Reshaping a nanobody against a bacterial cupin domain

Our target is a bacterial cupin domain-containing protein, with this sequence: MSASIFTHLDDNHPGPWNPHPAFTGVSLKATLCGADTNNAFSAHLVRIDPGCVIGMHTHETQCELHEVAEGSGQCVLAGEVLDYAPGVSAVMPVGAAHEVRAGKNGLKILAKFVPPLV

Our binder is a nanobody, which starts out as: QVQLVESGGGSVQAGGSLRLSCAASGYTSSIVFMGWFRQAPGKEREGVAALLRSLGMSYYADSVKGRFTVSLDNAKNTVYLQMNSLKPEDTALYYCAADTRPLRENQLGVDYDYWGQGTQVTVSA

This is the structural model for those sequences.
């Protein structure tokens, strides 16, 4: 097994935060790729600055799991609003349009993609 | 320099389906977003669907949501638009476009860097 044991979900995980190409104030850090998980899933840290938004979008081939690690905000999925706070988990089904809004303290989310995004 | 060639247009009855293809060539590694746009007679060009290549994120105009799907074959540098449940108001010249900007907040904006010549889609009642 080549996958590393997860040890950090924050800035201490090795590697750079990369700005999101579509949404200002959103940064991503890949923590596990498909190669690390025998092509089962990929994992990412997502950081959303205060008041910033990952705008409405879909993933046509991946199911996505959000696990809120820090901060507060909201997710809009299929017209329904779910409050995000530490400990909240939510599934974004394949092809389901969703949007994530950070509150005044921002959001940090652990995201997993099945099948792997990278 | 990026070149885009659309194909797959044609005539279909309302309720039917078509699949458009857009093959990209040239300096394709510079492409960040690919999109589909359309222009009906007497109307302004409008965004239909867009795809962010690196993260597999898709964006749709409200008028086509649930009916159209954008997808990408990275190996072929080809983006597709699957159009289902077609309506006469979908009749337009459909353009493929590619954008190289590292950040694009309006994913369906008509200011993409590179454009194809377009392929006609006609939907009869």
């Amino acid at each position: 097994m080549s996958a590393s044991i997860f040890t950090h979900l924050d800035d201490n995980h090795p590697g750079p935060w990369n700005p999101h190409p579509a949404f200002t104030g959103v940064s991503l850090k890949a923590t596990l790729c498909g190669a690390d998980t025998n092509n089962a899933f990929s994992a990412h840290l997502v950081r959303i600055d205060p008041g910033c938004v990952i705008g409405m979008h879909t993933h046509e081939t991946q199911c996505e799991l959000h696990e809120v690690a820090e901060g507060s905000g909201q997710c809009v999925l299929a017209g329904e609003v779910l409050d995000y706070a530490p400990g909240v988990s939510a599934v974004m089904p394949v092809g389901a349009a969703h949007e994530v809004r950070a509150g005044k303290n921002g959001l940090k989310i652990l995201a997993k993609f099945v099948p792997p995004l990278v | 320099q990026v070149q885009l060639v659309e194909s797959g247009g044609g005539s279909v009855q309302a309720g039917g389906s078509l699949r458009l293809s857009c093959a990209a060539s040239g300096y394709t590694s510079s492409i960040v977003f690919m999109g589909w746009f359309r222009q009906a007679p007497g109307k302004e060009r409008e965004g239909v669907a867009a795809l962010l290549r690196s993260l597999g994120m898709s964006y749709y105009a409200d008028s086509v949501k649930g009916r159209f799907t954008v997808s990408l074959d990275n190996a072929k540098n080809t983006v597709y638009l699957q159009m289902n449940s077609l309506k006469p108001e979908d009749t337009a010249l459909y353009y493929c476009a590619a954008d190289t900007r590292p950040l694009r907040e309006n994913q369906l904006g008509v200011d993409y860097d590179y454009w194809g010549q377009g392929t006609q889609v006609t939907v009869s009642a």

The site is mostly loops, with one target stretch running from H20 to T24 and another from M56 to Q62. The nanobody's CDR1 and CDR3 meet the first, while CDR2 reaches both, and framework residues Y60 and T69 rest against target E60. Numbering is sequential along each chain, rather than by an antibody scheme.

All the structures and binding effects here are computed, not measured. Each step edits the best design so far, which we call the reference.

We begin with G56N in CDR2, where the glycine's backbone hydrogen-bonds to target H59. Predicted affinity rises, and this becomes the reference. Asparagine keeps the backbone bond and adds hydrogen bonds to target T61 and Q62, so the gain probably comes from reaching polar partners that glycine cannot. Elsewhere, binder Q107 settles against target A22, and binder Y60 loses its packing with target E60.

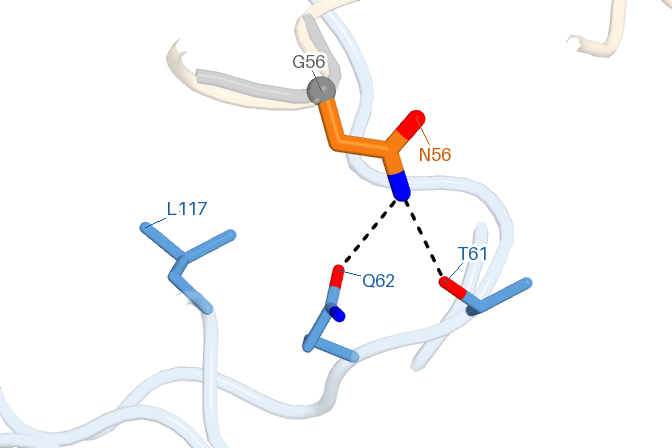
G56N beside target T61, Q62 and L117, with the old residue in gray, the new one in orange and the target in blue. These views use one predicted model apiece and draw its polar contacts as dashes; the discussion ignores those that don't recur across predictions.

Step two is P102I in CDR3, replacing a proline that only grazes target P21. The calculation strongly disfavors it. The variant cannot be placed reliably on the target, so we have no new contacts to read. Perhaps this part of the loop accommodates a bulky hydrophobic side chain poorly.

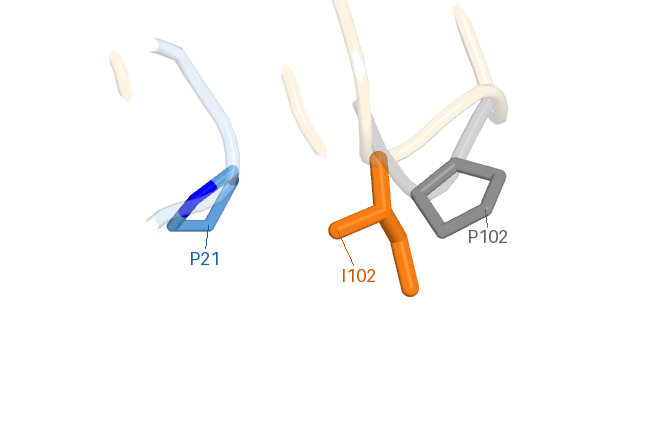
P102I overlaid on the reference pose, near target P21.

Step three, P102T, gives that same lightly touching position a threonine. Predicted affinity is essentially unchanged, and the reference keeps its proline. Threonine brushes target P21 just as lightly, which suggests that the proline ring itself is dispensable.

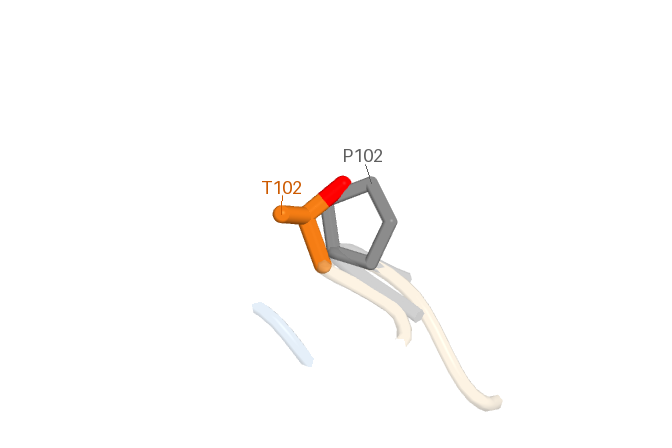
P102T, with no target residue near enough to be drawn.

Next comes P102M+Q107V. Besides the proline, this replaces a CDR3 glutamine that lies against target A22 and hydrogen-bonds to its backbone. The variant is expected to be a much weaker binder, and no dependable pose emerges. Valine cannot make glutamine's side-chain hydrogen bonds, and methionine again puts bulk at 102; either could be responsible.

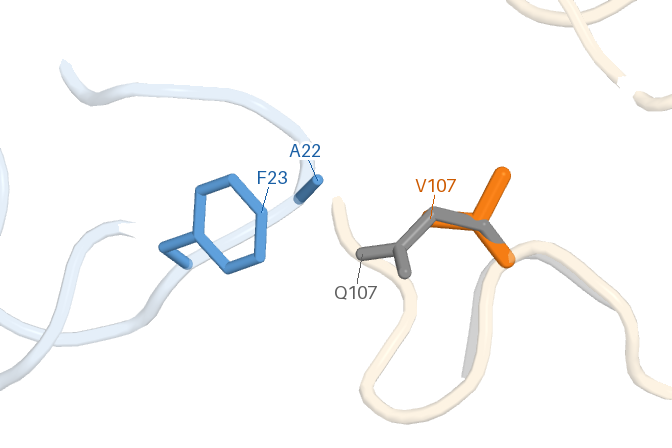
Q107V beside target A22 and F23.

Step five is M57E, at a CDR2 methionine nestled against target H20, H57 and H59. The predicted effect is positive, and we carry the edit forward. Glutamate still packs against target H57 and H59, but now hydrogen-bonds to H20. Histidine rings offer both a packing surface and polar nitrogens, so a carboxylate plausibly suits them better than methionine does.

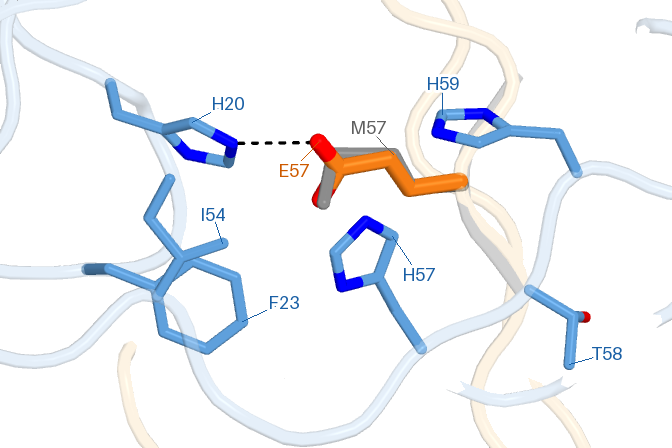
M57E among target H20, F23, I54, H57, T58 and H59.

In step six we have P102T+R104H. The proline skims target P21, and the arginine bonds to that same residue, backbone to backbone. The calculation favors the pair, and both edits enter the reference. Those contacts stay as they were, while binder E105 gains a hydrogen bond to the backbone of target T24, so the loop may sit a little differently. The neutral result for P102T earlier points toward R104H, but that edit is never tested alone.

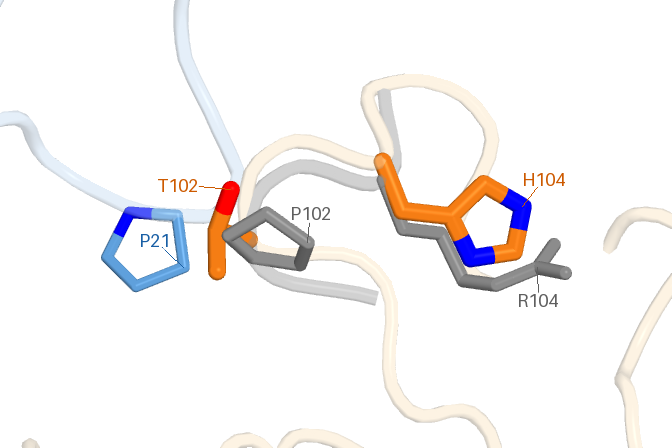
P102T+R104H near target P21.

Step seven spans the CDRs with V32L+L55Q+H104K. Binder V32 touches target P21, and binder H104 holds the backbone bond to it. Binder L55 lies against target H20 and L28, with a backbone hydrogen bond to H59. Predicted affinity falls sharply. Without a trustworthy pose we cannot apportion the loss, although making the hydrophobic contact at 55 polar is one candidate.

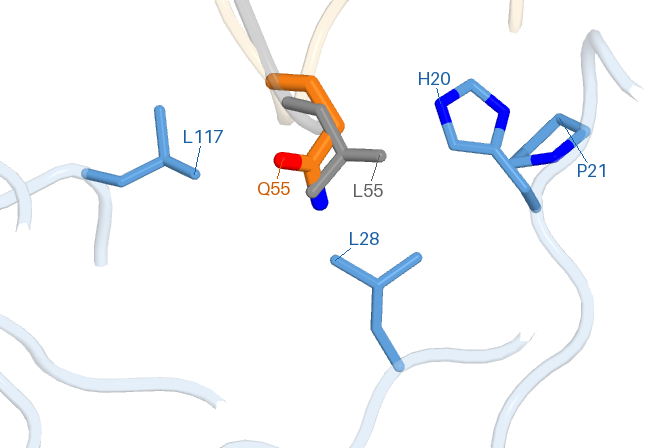
L55Q overlaid on the reference pose, with target H20, P21, L28 and L117.

Step eight, S54A+L55Q, changes that leucine along with its neighbor, a serine in faint contact with target P21. The predicted effect is negative. Alanine just reaches target L117, while glutamine keeps the contact with target L28 but loses both the H20 packing and the backbone bond to H59. Those losses could explain the result, though the serine edit may contribute.

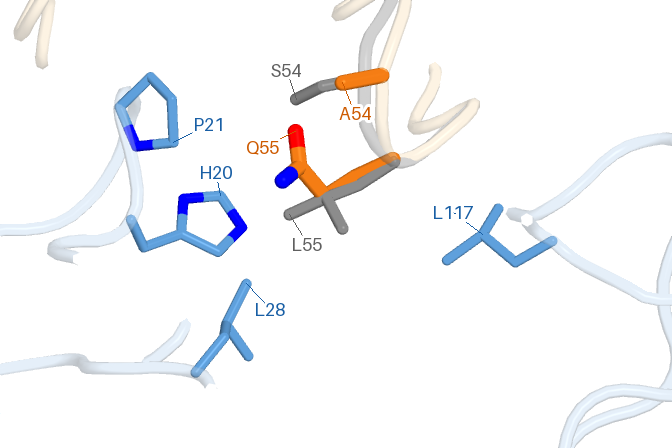
S54A+L55Q beside target H20, P21, L28 and L117.

Now consider R53K+L103P+H104K. Binder R53 has no consistent target contact, L103 by now only skims the target loop from H20 to T24, and H104 makes the backbone bond to target P21. This variant is expected to be a stronger binder, and it becomes the reference with all three edits.

K53 still has no steady partner, P103 touches the loop lightly, and K104 keeps the backbone bond. Elsewhere, binder T102 now packs against target P21 and binder Y60 regains its packing with target E60, while binder Q107 loses its bond to target A22. Proline may steady CDR3 in a useful shape, but we cannot credit any single edit.

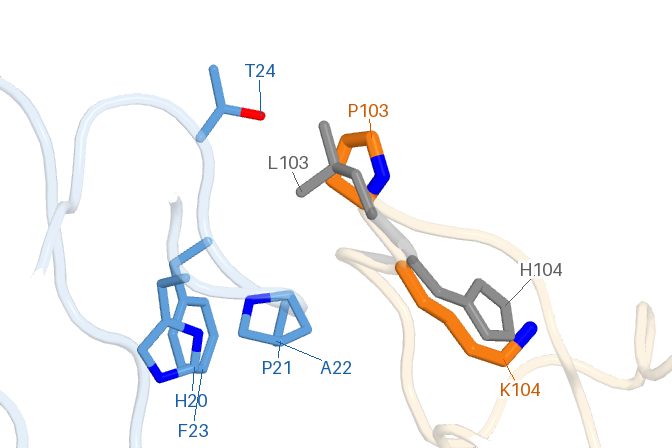
L103P+H104K along target H20, P21, A22, F23 and T24.

Step ten is E57F+T102L+E105M. Binder E57 sits among the target histidines, T102 rests on target P21, and E105 hydrogen-bonds to target T24 and, through its backbone, to A22. The predicted effect is strongly negative, with no convincing placement of the nanobody. Each edit trades a polar side chain for a hydrophobic one, so lost hydrogen bonds and crowding are both plausible causes.

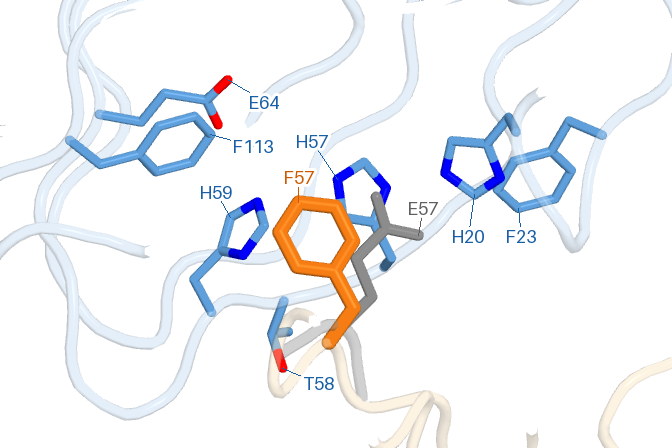
E57F overlaid on the reference pose, with target residues including H20, F23, H57 and H59.

Step eleven, Y59S, replaces a CDR2 tyrosine that leans on target F23 and H57. Predicted affinity falls a long way. Serine manages only a glancing contact with target M56, and binder Y60 stops packing against target E60. This lone edit is good evidence that the tyrosine matters, most likely because its ring covers aromatic surface that serine cannot reach.

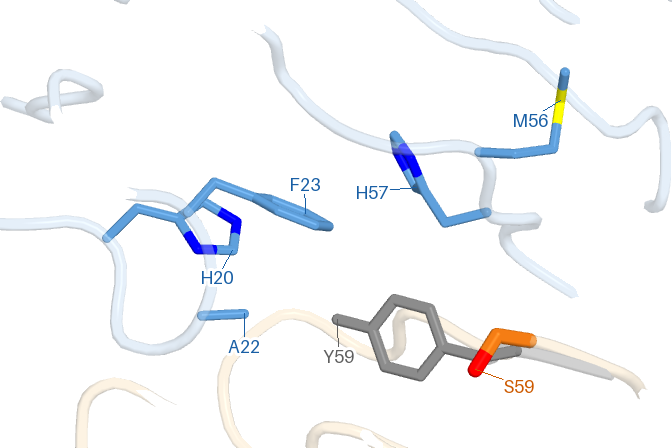
Y59S with target H20, A22, F23, M56 and H57.

With S54L+S58G+Y59G, we change that tyrosine, the serine at 54 near target P21, and the serine at 58, whose backbone pairs with that of target T58. This is heavily disfavored by the calculation and yields no reliable pose. Losing the ring could be enough, given the previous step, and adjacent glycines may also loosen the paired backbone.

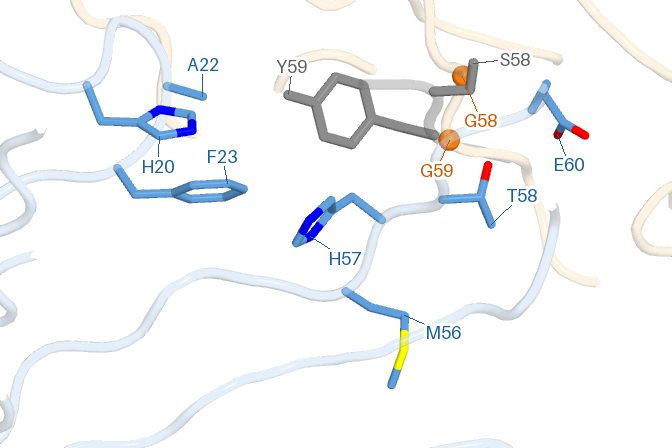
S58G+Y59G overlaid on the reference pose, with target residues including F23, H57, T58 and E60.

Step thirteen is S58T+P103G+K104R. Binder S58 and K104 make backbone bonds to target T58 and P21 respectively, and P103 brushes target P21, A22 and T24. We get what is expected to be a far weaker binder.

Threonine keeps its pairing, adds another bond to the backbone of target T58 and touches target E60. In CDR3, however, the backbone bond to target P21 moves to G103, leaving R104 with only marginal contacts, and binder V32 loses its packing on P21. A shifted, more flexible CDR3 may outweigh the added contacts, though the edits are not separated.

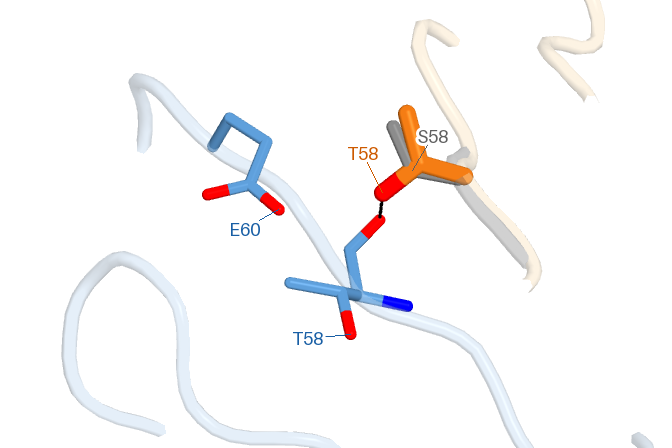
S58T beside target T58 and E60.

Step fourteen, L55Y, returns to the leucine lying on target H20 and L28. The predicted effect is neutral, so leucine stays. Tyrosine preserves that packing and the backbone bond to target H59, and also reaches target P21, while binder Y60 loses its packing with target E60. The position seems to accept either an aliphatic or an aromatic surface.

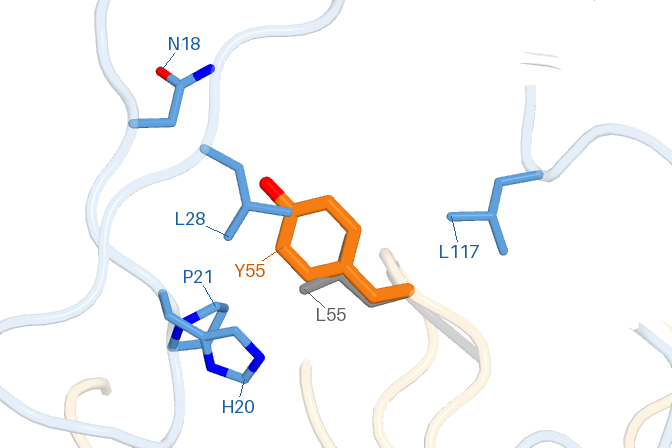
L55Y among target N18, H20, P21, L28 and L117.

Then comes N56H+S58N. Binder N56 hydrogen-bonds to target H59, T61 and Q62, and S58 pairs with target T58. Predicted affinity holds about level, and the reference stands. The backbone bonds survive. Histidine keeps the bond to target Q62, gives up T61 and contacts L117, while the new asparagine packs against target E60 as binder Y60 ceases to. The gains and losses may simply cancel.

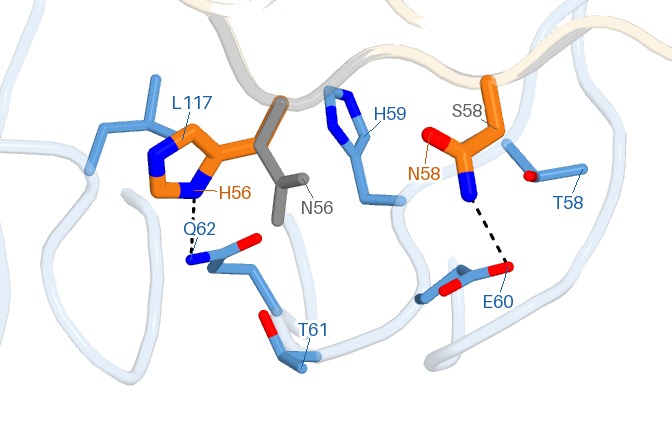
N56H+S58N with target T58, H59, E60, T61, Q62 and L117.

Step sixteen is S54M, at the serine that scarcely reaches target P21. The calculation disfavors it. Methionine does pack against P21, but binder Y60 loses its packing with target E60. That same loss accompanies neutral and favorable steps too, so the contacts do not really explain this result.

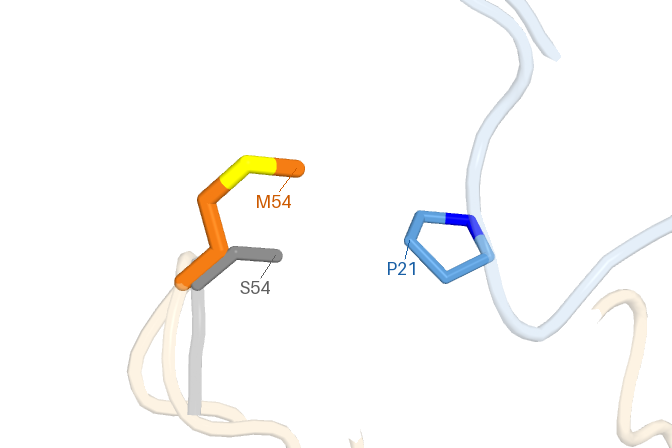
S54M beside target P21.

The best design overall is therefore the one from step nine, carrying R53K+G56N+M57E+P102T+L103P+R104K relative to the start. It is expected to be a much stronger binder than the starting nanobody, and its interface is predicted with confidence.

Its sequence is: QVQLVESGGGSVQAGGSLRLSCAASGYTSSIVFMGWFRQAPGKEREGVAALLKSLNESYYADSVKGRFTVSLDNAKNTVYLQMNSLKPEDTALYYCAADTRTPKENQLGVDYDYWGQGTQVTVSA

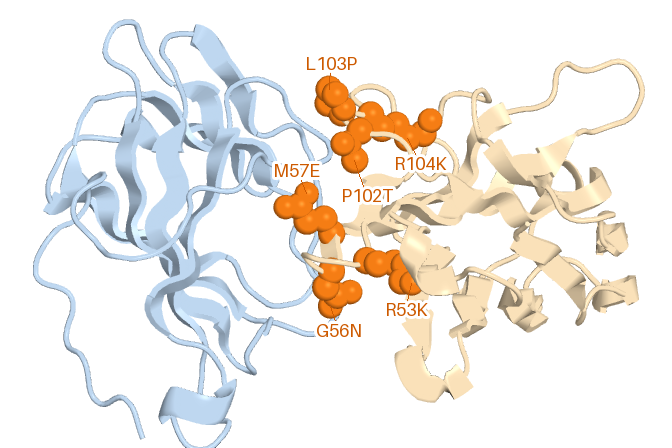
The final complex, with the target in pale blue, the binder in pale orange and side chains that differ from the start as orange spheres.

So what does this target want? In CDR2, the predictions favor leucine or tyrosine at 55 against target H20 and L28, a hydrogen-bonding side chain such as asparagine at 56 toward target T61 and Q62, glutamate at 57 among the histidines, and tyrosine at 59 against target F23 and H57. Alongside these, the binder's backbone at 58 pairs with target T58, and framework Y60 and T69 meet target E60.

Around target P21 to T24, the favored design packs with binder V32, F33, L52 and Q107, and makes hydrogen bonds through the backbone at 104 and through E105. A compact residue suits 102, proline is accommodated at 103, and several side chains support the backbone bond at 104.

The predictions argue against shrinking binder Y59, or putting bulky hydrophobic residues at 54 or 102. More tentatively, since these edits come in combinations, they discourage glutamine at 55, glycine at 103, and hydrophobic replacements at 57, 105 and 107.